# Supplementary Note: Sequential Substitutions in a Minibinder Against a Mycoplasmatota NUDIX Hydrolase

The target was a NUDIX hydrolase from Mycoplasmatota, possibly one domain of a longer protein. The binder was a 73-residue minibinder.

Target sequence: MKKDKLLYFTPWLSLYETEKGFIYSERRNIDSVAILCYRIIDNQREFLVHFQPLPEIKEKQKWDDCFPSPITGAIEENETYLQTAIRETFEEAGIFVTENNLIKSFRMLASTQSNEIVHGFIFDVTNLKQENPITDGSIFEQVSYNKWYSEIEFKKMVKNELTIASLAYLYYKLIEN

Starting binder sequence: QLTVSLMYVFQNILRRKGPKAARRFLFAAADGLKPEAGDVDHDSDDQLADLMIKNLGFKDEKEANKMLKQVRQ

The predicted pose of the binder on its target:
């Protein structure tokens, strides 16, 4: 039930104000997935890291400098969160996964001033084939790319670089005990 | 055996990214489900339709072949 005041509408992102004056954003379909794939090569884990320009982030030297991120995407209304994760993993990474590759799933909040809940998925993609991602979008999608990181390099990167925060959280959820 | 239906995943790839992308997903699914589906020839509509019904959750051969026609154009 939406009682909050609509301040501004777009098909992709809307702005609301609560009765007590709190302003927040709402994405189309509200929630999203965030995906971390790993594989074992020579008894060592590697992690697939997505890189995207994030045109709203101005801290960069060139417009097409990218930031490390999990694979992410908005949920589709006719999909479960797992179905969305399977679809996004194929579209963005070219890897066909199923529930048999799922290691862990969980939820996290996206940020303050957002009502988005992010659904995290960790897939073991050891020995799965990888195709080229689907590349049919904007110039921002065209400069996006994926890179495999050793676990040591991954940990260094999430410690020292500006990343989408869920990337480190997904890794934490994999290794927590 | 999968408990999650992949039919909506396929249909959403087709809607979002077009028939070439959906075809790539179908072939990737055929290759990735080999232990459950057996070897599937990407050039065989009969084998792909069987995979679509048995493993992706399509209703029947008529609907599977309709979708195959769309993704092969």
């Amino acid at each position: 039930m939406k009682k909050d005041k609509l301040l501004y509408f777009t098909p992709w992102l809307s702005l609301y104000e609560t009765e007590k004056g709190f302003i927040y954003s709402e994405r189309r379909n509200i929630d999203s997935v965030a995906i971390l794939c790993y594989r074992i090569i020579d008894n060592q884990r590697e992690f697939l890291v997505h890189f995207q320009p994030l045109p709203e982030i101005k801290e960069k030297q060139k417009w097409d400098d990218c930031f490390p991120s999990p694979i992410t995407g908005a949920i589709e209304e006719n999909e479960t969160y797992l179905q969305t994760a399977i679809r996004e993993t194929f579209e963005e990474a070219g890897i066909f996964v199923t529930e048999n590759n799922l290691i862990k799933s969980f939820r996290m909040l996206a940020s303050t001033q957002s009502n988005e809940i992010v659904h995290g998925f960790i897939f073991d993609v050891t020995n799965l084939k990888q195709e080229n991602p689907i590349t049919d979008g904007s110039i921002f999608e065209q400069v996006s790319y994926n890179k495999w990181y050793s676990e040591i390099e991954f940990k260094k990167m999430v410690k020292n670089e500006l990343t989408i925060a869920s990337l480190a959280y997904l890794y934490y959820k994999l290794i927590e005990n | 055996q999968l408990t999650v239906s992949l039919m909506y995943v396929f249909q959403n790839i087709l809607r979002r990214k077009g028939p070439k992308a959906a075809r790539r997903f179908l072939f990737a699914a055929a290759d990735g489900l080999k232990p459950e589906a057996g070897d599937v020839d990407h050039d065989s509509d009969d084998q792909l339709a069987d995979l679509m019904i048995k493993n992706l959750g399509f209703k029947d051969e008529k609907e599977a072949n309709k979708m195959l026609k769309q993704v092969r154009q």

All structures were computed, and every binding label came from computed interface scores rather than from experiment.

The target site combined a greasy patch (I86, F90, F96 and I134) with many acidic residues, among them E76, E79, E88, E91, E99, E131 and D136. Its few basic residues included R87 and K129. In the starting model, binder loop residues 2–5 ran along Q83, T98 and E99, with backbone hydrogen bonds from T3, V4 and S5. Helix 1 placed R15, R16 and K17 near the acidic residues, and helix 2 set F25, A28, A29 and L33 against F90 and F96. Each mutant below was built on the parent, meaning the best design so far, and compared with it.

## 1. Mutant A28L + L33E

Both substitutions lay on binder helix 2, where A28 packed on target F90 and L33 on F96. With A28L + L33E installed, the binder was predicted to be inferior to the parent, which was retained. L28 reached F90, F96 and E131, but E33 only grazed K129. A likely reason is that a charged side chain replaced a greasy one beside F96, although the two changes were not separated.

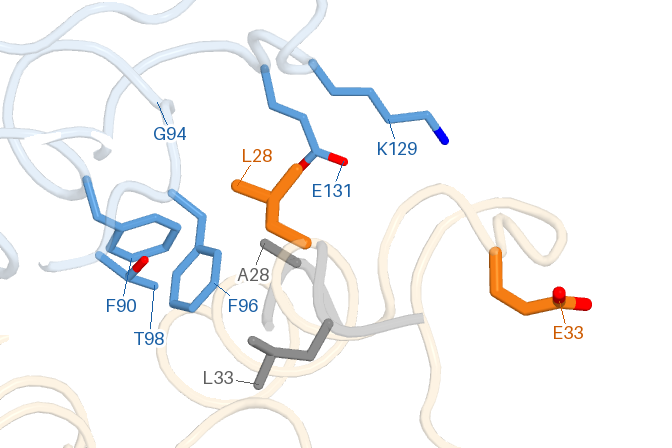
Close-up of A28L + L33E near target F90, F96, K129 and E131, with the old side chains gray, the new ones orange and the target residues blue. Throughout, dashed lines are the polar contacts of just the one model drawn; a bond that most other predictions lack is treated as absent in the text.

## 2. Mutant R15H + R16W + R24Y

In the parent, R15 formed a salt bridge with target E76, and R16 formed salt bridges with E76, E88 and E91 while packing on R87. On helix 2, R24 packed on F90, paired with E131 and hydrogen-bonded to the backbone of N132. The complex carrying R15H + R16W + R24Y was predicted to form far less readily, and the parent stood. The model gave no pose reliable enough for contacts to be read. The loss of positive charge opposite acidic residues probably contributed.

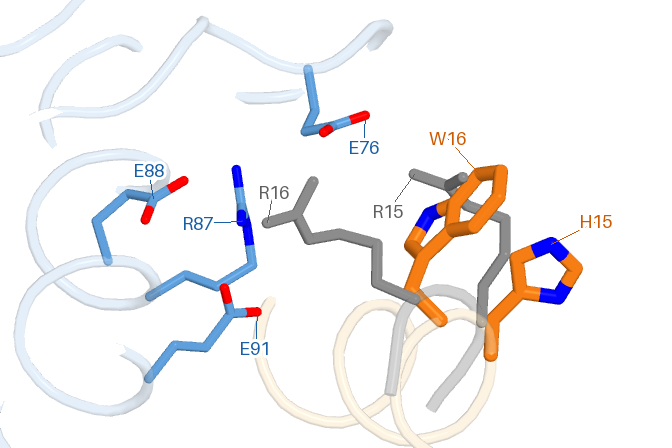
Close-up of R15H and R16W, with target E76, R87, E88 and E91.

## 3. Mutant S5H + A29I + G32W

S5 used its backbone to hydrogen-bond target Q83, A29 packed on F96, and G32 lay just within reach of F96. With S5H + A29I + G32W in place, the target was predicted to be engaged less well than by the parent, which was kept. H5 preserved the backbone bond, I29 still packed on F96, and W32 covered F96 and T98. However, L2 lost E99, A28 lost F90 and L33 lost F96. The added bulk may have displaced existing packing.

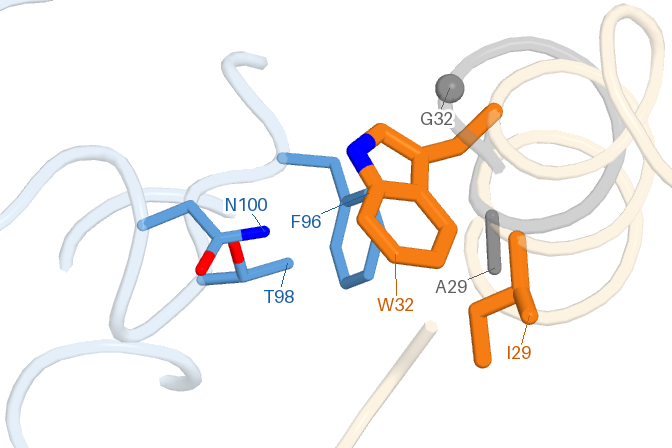
Close-up of A29I and G32W, with target F96, T98 and N100.

## 4. Mutant R16Q + D31Q

R16 again supplied the salt bridges to target E76, E88 and E91, while D31 on helix 2 sat at the edge of K129. The R16Q + D31Q change was followed by a large predicted impairment of binding, so the parent remained. Q16 hydrogen-bonded to E76 and R87, and Q31 touched K129 no more than D31 had. T3 lost its hydrogen bonds to E99, and L2 its packing there. Neutral glutamine probably could not replace arginine's charge among the acids.

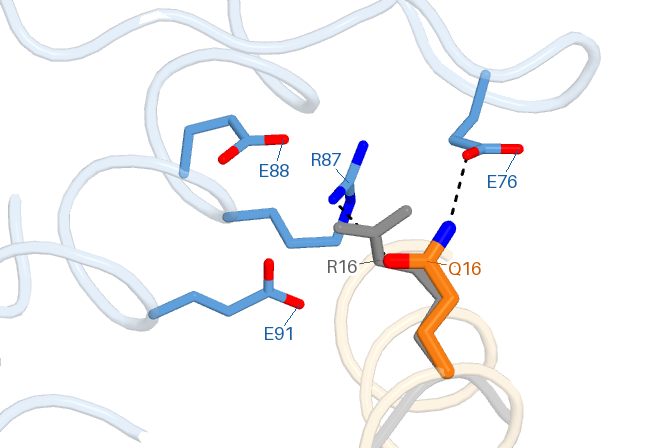
Close-up of R16Q, with target E76, R87, E88 and E91.

## 5. Mutant L2R + Y8L + D31E

L2 packed on target T98 and E99, Y8 skirted N78, E79 and Q83, and D31 lay near K129. The L2R + Y8L + D31E variant was predicted to bind much more weakly than the parent, which was not replaced. E31 gained a salt bridge with K129, and L8 made the same slight contacts as Y8. R2, however, held no stable contact, and the backbone hydrogen bonds from T3 and V4 to E99 disappeared. Losing this loop anchor may have outweighed the new ion pair.

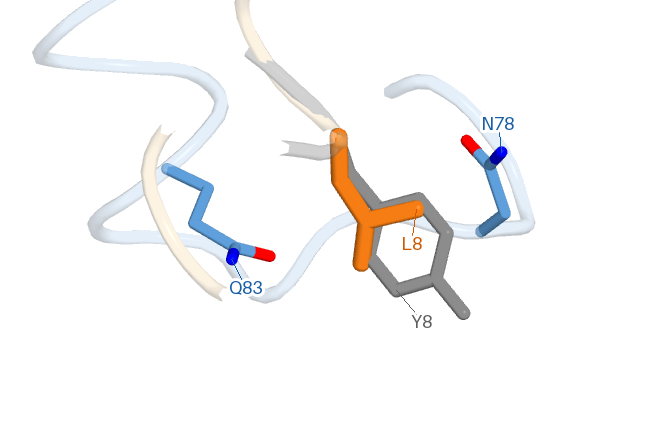
Close-up of Y8L, with target N78 and Q83.

## 6. Mutant Q1M + L2F + V9I

Q1 lightly touched target E99, L2 packed on T98 and E99, and V9 on helix 1 packed on Q83 and R87. With Q1M + L2F + V9I installed, the binder was predicted to be inferior, and the parent was retained. I9 added I86 to its contacts, and S5 interacted more with Q83. Against this, M1 and F2 had no stable contact, and T3 lost its hydrogen bonds to E99. The larger greasy residues evidently did not secure the loop in the model.

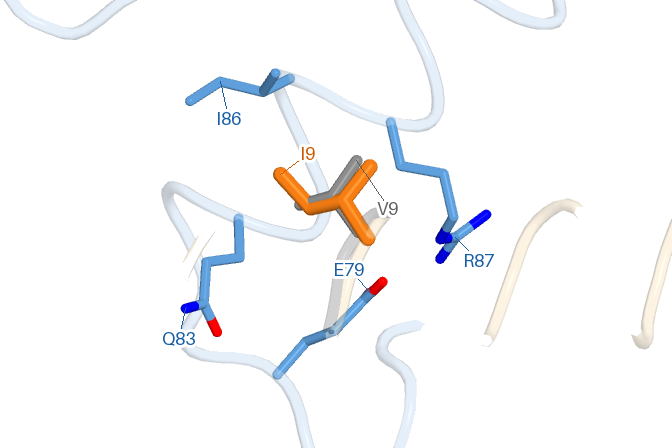
Close-up of V9I, with target E79, Q83, I86 and R87.

## 7. Mutant K17L + L33K

K17, near the end of helix 1, packed on target E91 and I134, and L33 packed on F96. The K17L + L33K complex was predicted to form far less readily, leaving the parent in place. L17 packed on E91, I134 and D136, whereas K33 had no stable contact. Both changes plausibly hurt: one removed positive charge near acids, the other put charge where a greasy residue had met F96.

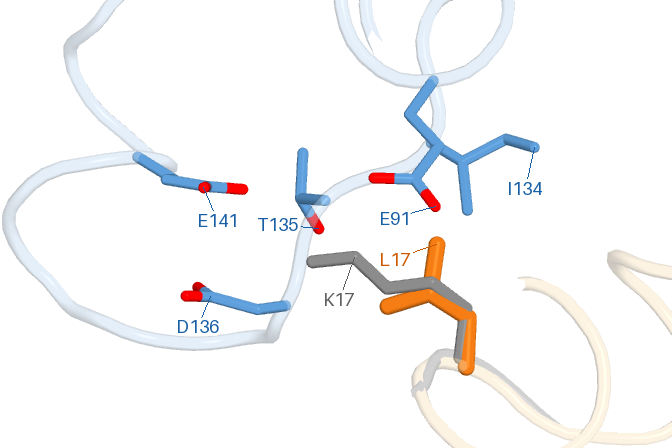
Close-up of K17L, with target E91, I134, D136 and E141.

## 8. Mutant M7A + F25Y

M7 on helix 1 had no stable target contact, while F25 on helix 2 packed on target F90 and F96. With M7A + F25Y in place, the target was predicted to be engaged better than by the parent, and this mutant became the new parent. A7 remained without contact, and Y25 packed on the same two phenylalanines. Tyrosine kept the aromatic ring, but the listed contacts do not explain the gain.

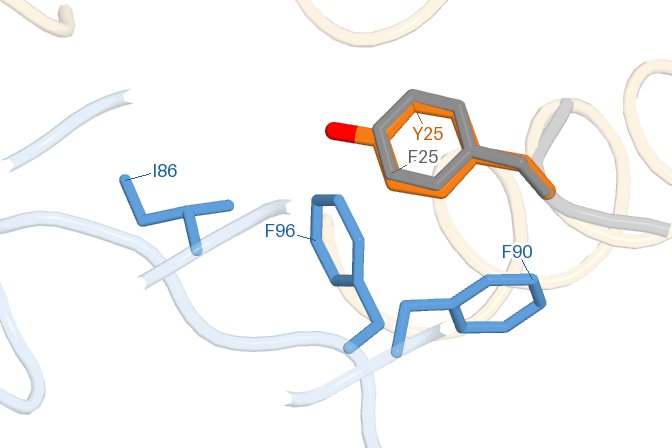
Close-up of F25Y, with target I86, F90 and F96.

## 9. Mutant Y8P + K17R + K20E

Y8 made slight contacts with target N78, E79 and Q83. K17 packed on E91 and I134 and, in this parent, formed salt bridges with D136 and E141. K20 on helix 2 touched nothing steadily. The Y8P + K17R + K20E change was followed by a predicted enhancement of binding, and the mutant was carried forward as the parent. P8 packed on Q83, and R17 kept its packing while pairing with E91, E92 and E141. E20 stayed free of contact. The broader acidic pairing of R17 may have helped, though no single substitution was isolated.

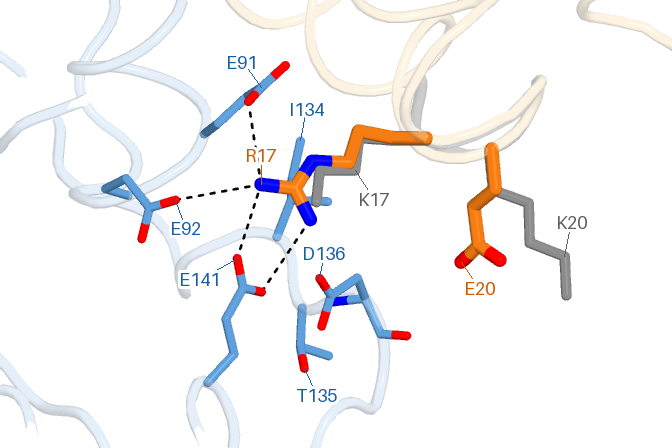
Close-up of K17R and K20E, with target E91, E92, I134, D136 and E141.

## 10. Mutant T3Y + R16Y + G32I

T3 made both backbone and side-chain hydrogen bonds to target E99, R16 bridged E76, E88 and E91, and G32 brushed F96. The T3Y + R16Y + G32I variant was predicted to bind less strongly than the parent, which was kept. Y3 retained only the backbone bond, Y16 merely skimmed E76, and I32 packed on F96. R15 also lost its salt bridge with E76. The missing charge at position 16 is a likely contributor.

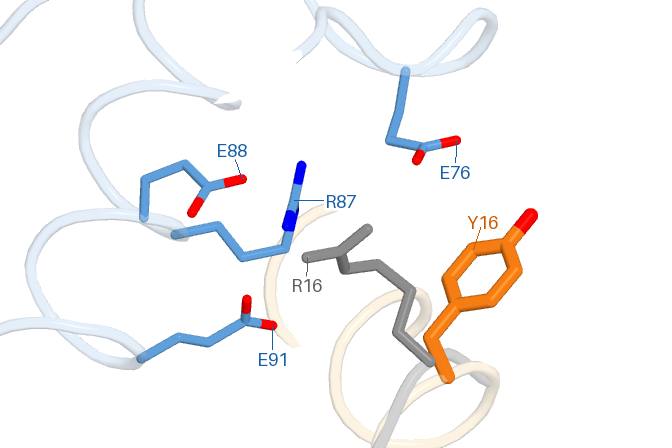
Close-up of R16Y, with target E76, R87, E88 and E91.

## 11. Mutant I13L + R24M

I13 on helix 1 packed on target R87 and E91, while R24 paired with E131 and hydrogen-bonded to the N132 backbone. With I13L + R24M installed, the binder was predicted to be inferior to the parent, which remained. L13 made the same contacts as I13, but M24 only skirted F90 and N132, and D31 lost its salt bridge with K129. Methionine, being uncharged, could not pair with E131, which probably mattered.

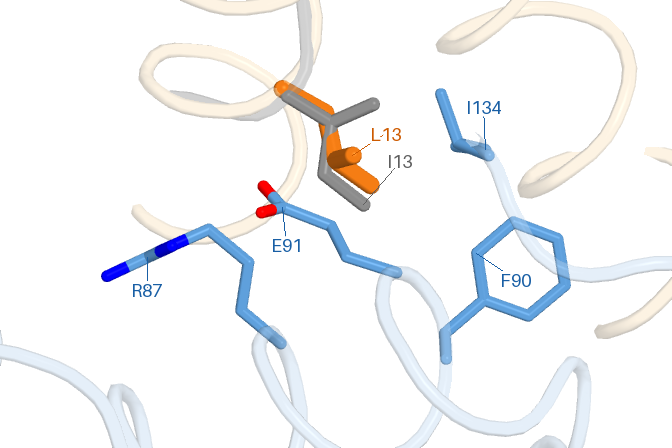
Close-up of I13L, with target R87, F90, E91 and I134.

## 12. Mutant V4R + A29I

V4 packed on target Q83 and E99 and hydrogen-bonded to E99 through its backbone. A29 packed on F96. The V4R + A29I complex was predicted to form far less readily, so the parent was unchanged. I29 still packed on F96, but R4 had no stable contact. L2 lost T98, and T3 lost its hydrogen bonds to E99. Opposite charge near E99 evidently did not compensate for losing the loop's contacts.

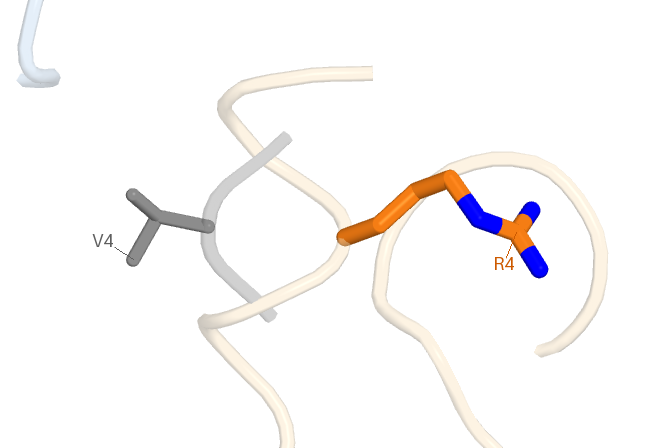
Close-up of V4R, with the old binder laid onto the new pose and no target residue close enough to be drawn.

## 13. Mutant R15Y + R17K + A29V

R15 paired with target E76, R17 with E91, E92 and E141, and A29 packed on F96. With R15Y + R17K + A29V in place, the target was predicted to be engaged far less well than by the parent, which was retained. Y15 had no stable contact. K17 kept its packing on E91 and I134 but paired only with D136, and V29 still met F96. Reduced charge pairing on helix 1 is the likeliest reason.

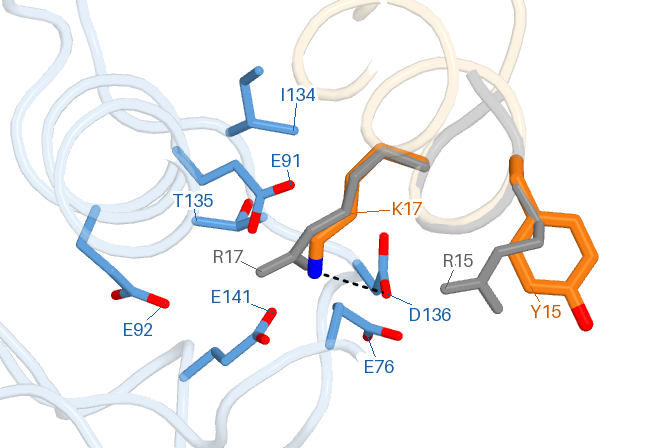
Close-up of R15Y and R17K, with target E76, E91, E92, I134, D136 and E141.

## 14. Mutant N12L + L33M

N12 hydrogen-bonded to and packed on target E79, and L33 packed on F96. The N12L + L33M change was followed by a predicted impairment of binding, and the parent stood. L12 packed on E76, E79 and R87, and M33 stayed on F96. The hydrogen bond to E79 was gone, as were the R15 salt bridge with E76 and the V9 packing on I86. A greasy side chain probably suited this polar, charged spot poorly.

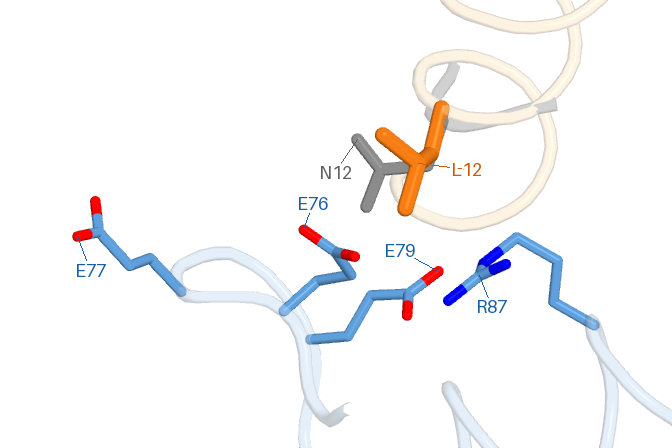
Close-up of N12L, with target E76, E77, E79 and R87.

## 15. Mutant P8L + Y25R + A28S

P8 packed on target Q83, Y25 on F90 and F96, and A28 on F90. The P8L + Y25R + A28S variant was predicted to bind far less strongly than the parent, which was kept. No pose was dependable enough to give contacts. Replacing an aromatic residue with a charged one between two phenylalanines is a plausible cause, but the other two changes could also have contributed.

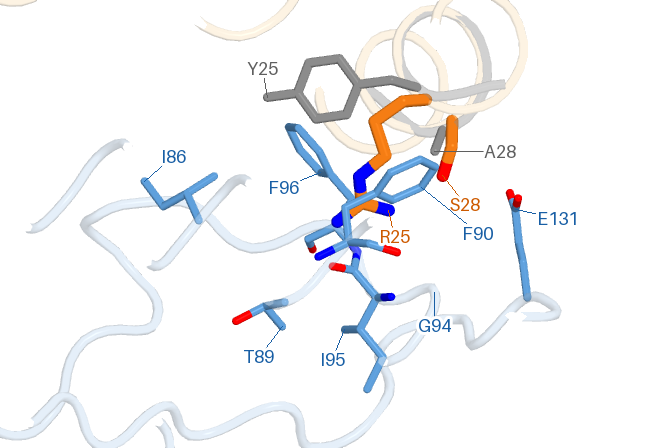
Close-up of Y25R and A28S, with the variant laid onto the earlier design's pose and target I86, F90, F96 and E131 among the residues drawn.

## Final design

The best design overall was mutant 9, which differed from the start by M7A, Y8P, K17R, K20E and F25Y. It was predicted to bind better than the starting design, with a confidently modelled interface.

Final binder sequence: QLTVSLAPVFQNILRRRGPEAARRYLFAAADGLKPEAGDVDHDSDDQLADLMIKNLGFKDEKEANKMLKQVRQ

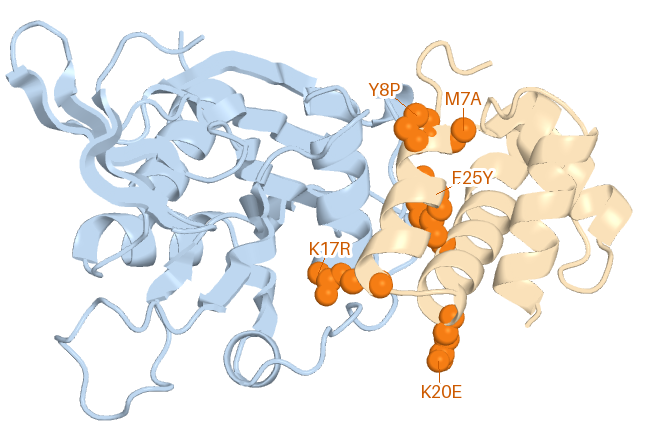
The whole final complex, with the target pale blue, the binder pale orange and the side chains that differ from the start shown as orange spheres.

## What this target wants from a binder

Every mutant combined substitutions, so these lessons are what the predictions favor, not isolated effects.

On helix 1, they favor positive charge at positions 15, 16 and 17, facing target E76, E88, E91, E92 and E141. Every neutral replacement there appeared in a weaker mutant. At 17, arginine appeared in a gain, and its return to lysine in a large loss. Position 12 seems to want a polar residue for E79.

On helix 2, position 25 favors an aromatic residue against F90 and F96, with tyrosine preferred to phenylalanine only as part of a pair. Position 33 appears to want leucine on F96. Charged replacements lost that packing, and methionine kept it but still came in a weaker mutant. R24 is best kept for E131 and N132. Larger residues at 28, 29 and 32 never accompanied a gain, even when they packed on F96.

In the loop, L2, T3 and V4 are best left intact, since mutants altering them lost contacts at E99. The predictions advise against trading charge for grease beside the acids, putting charge against the phenylalanines, or assuming that one new contact will repay a disturbed loop.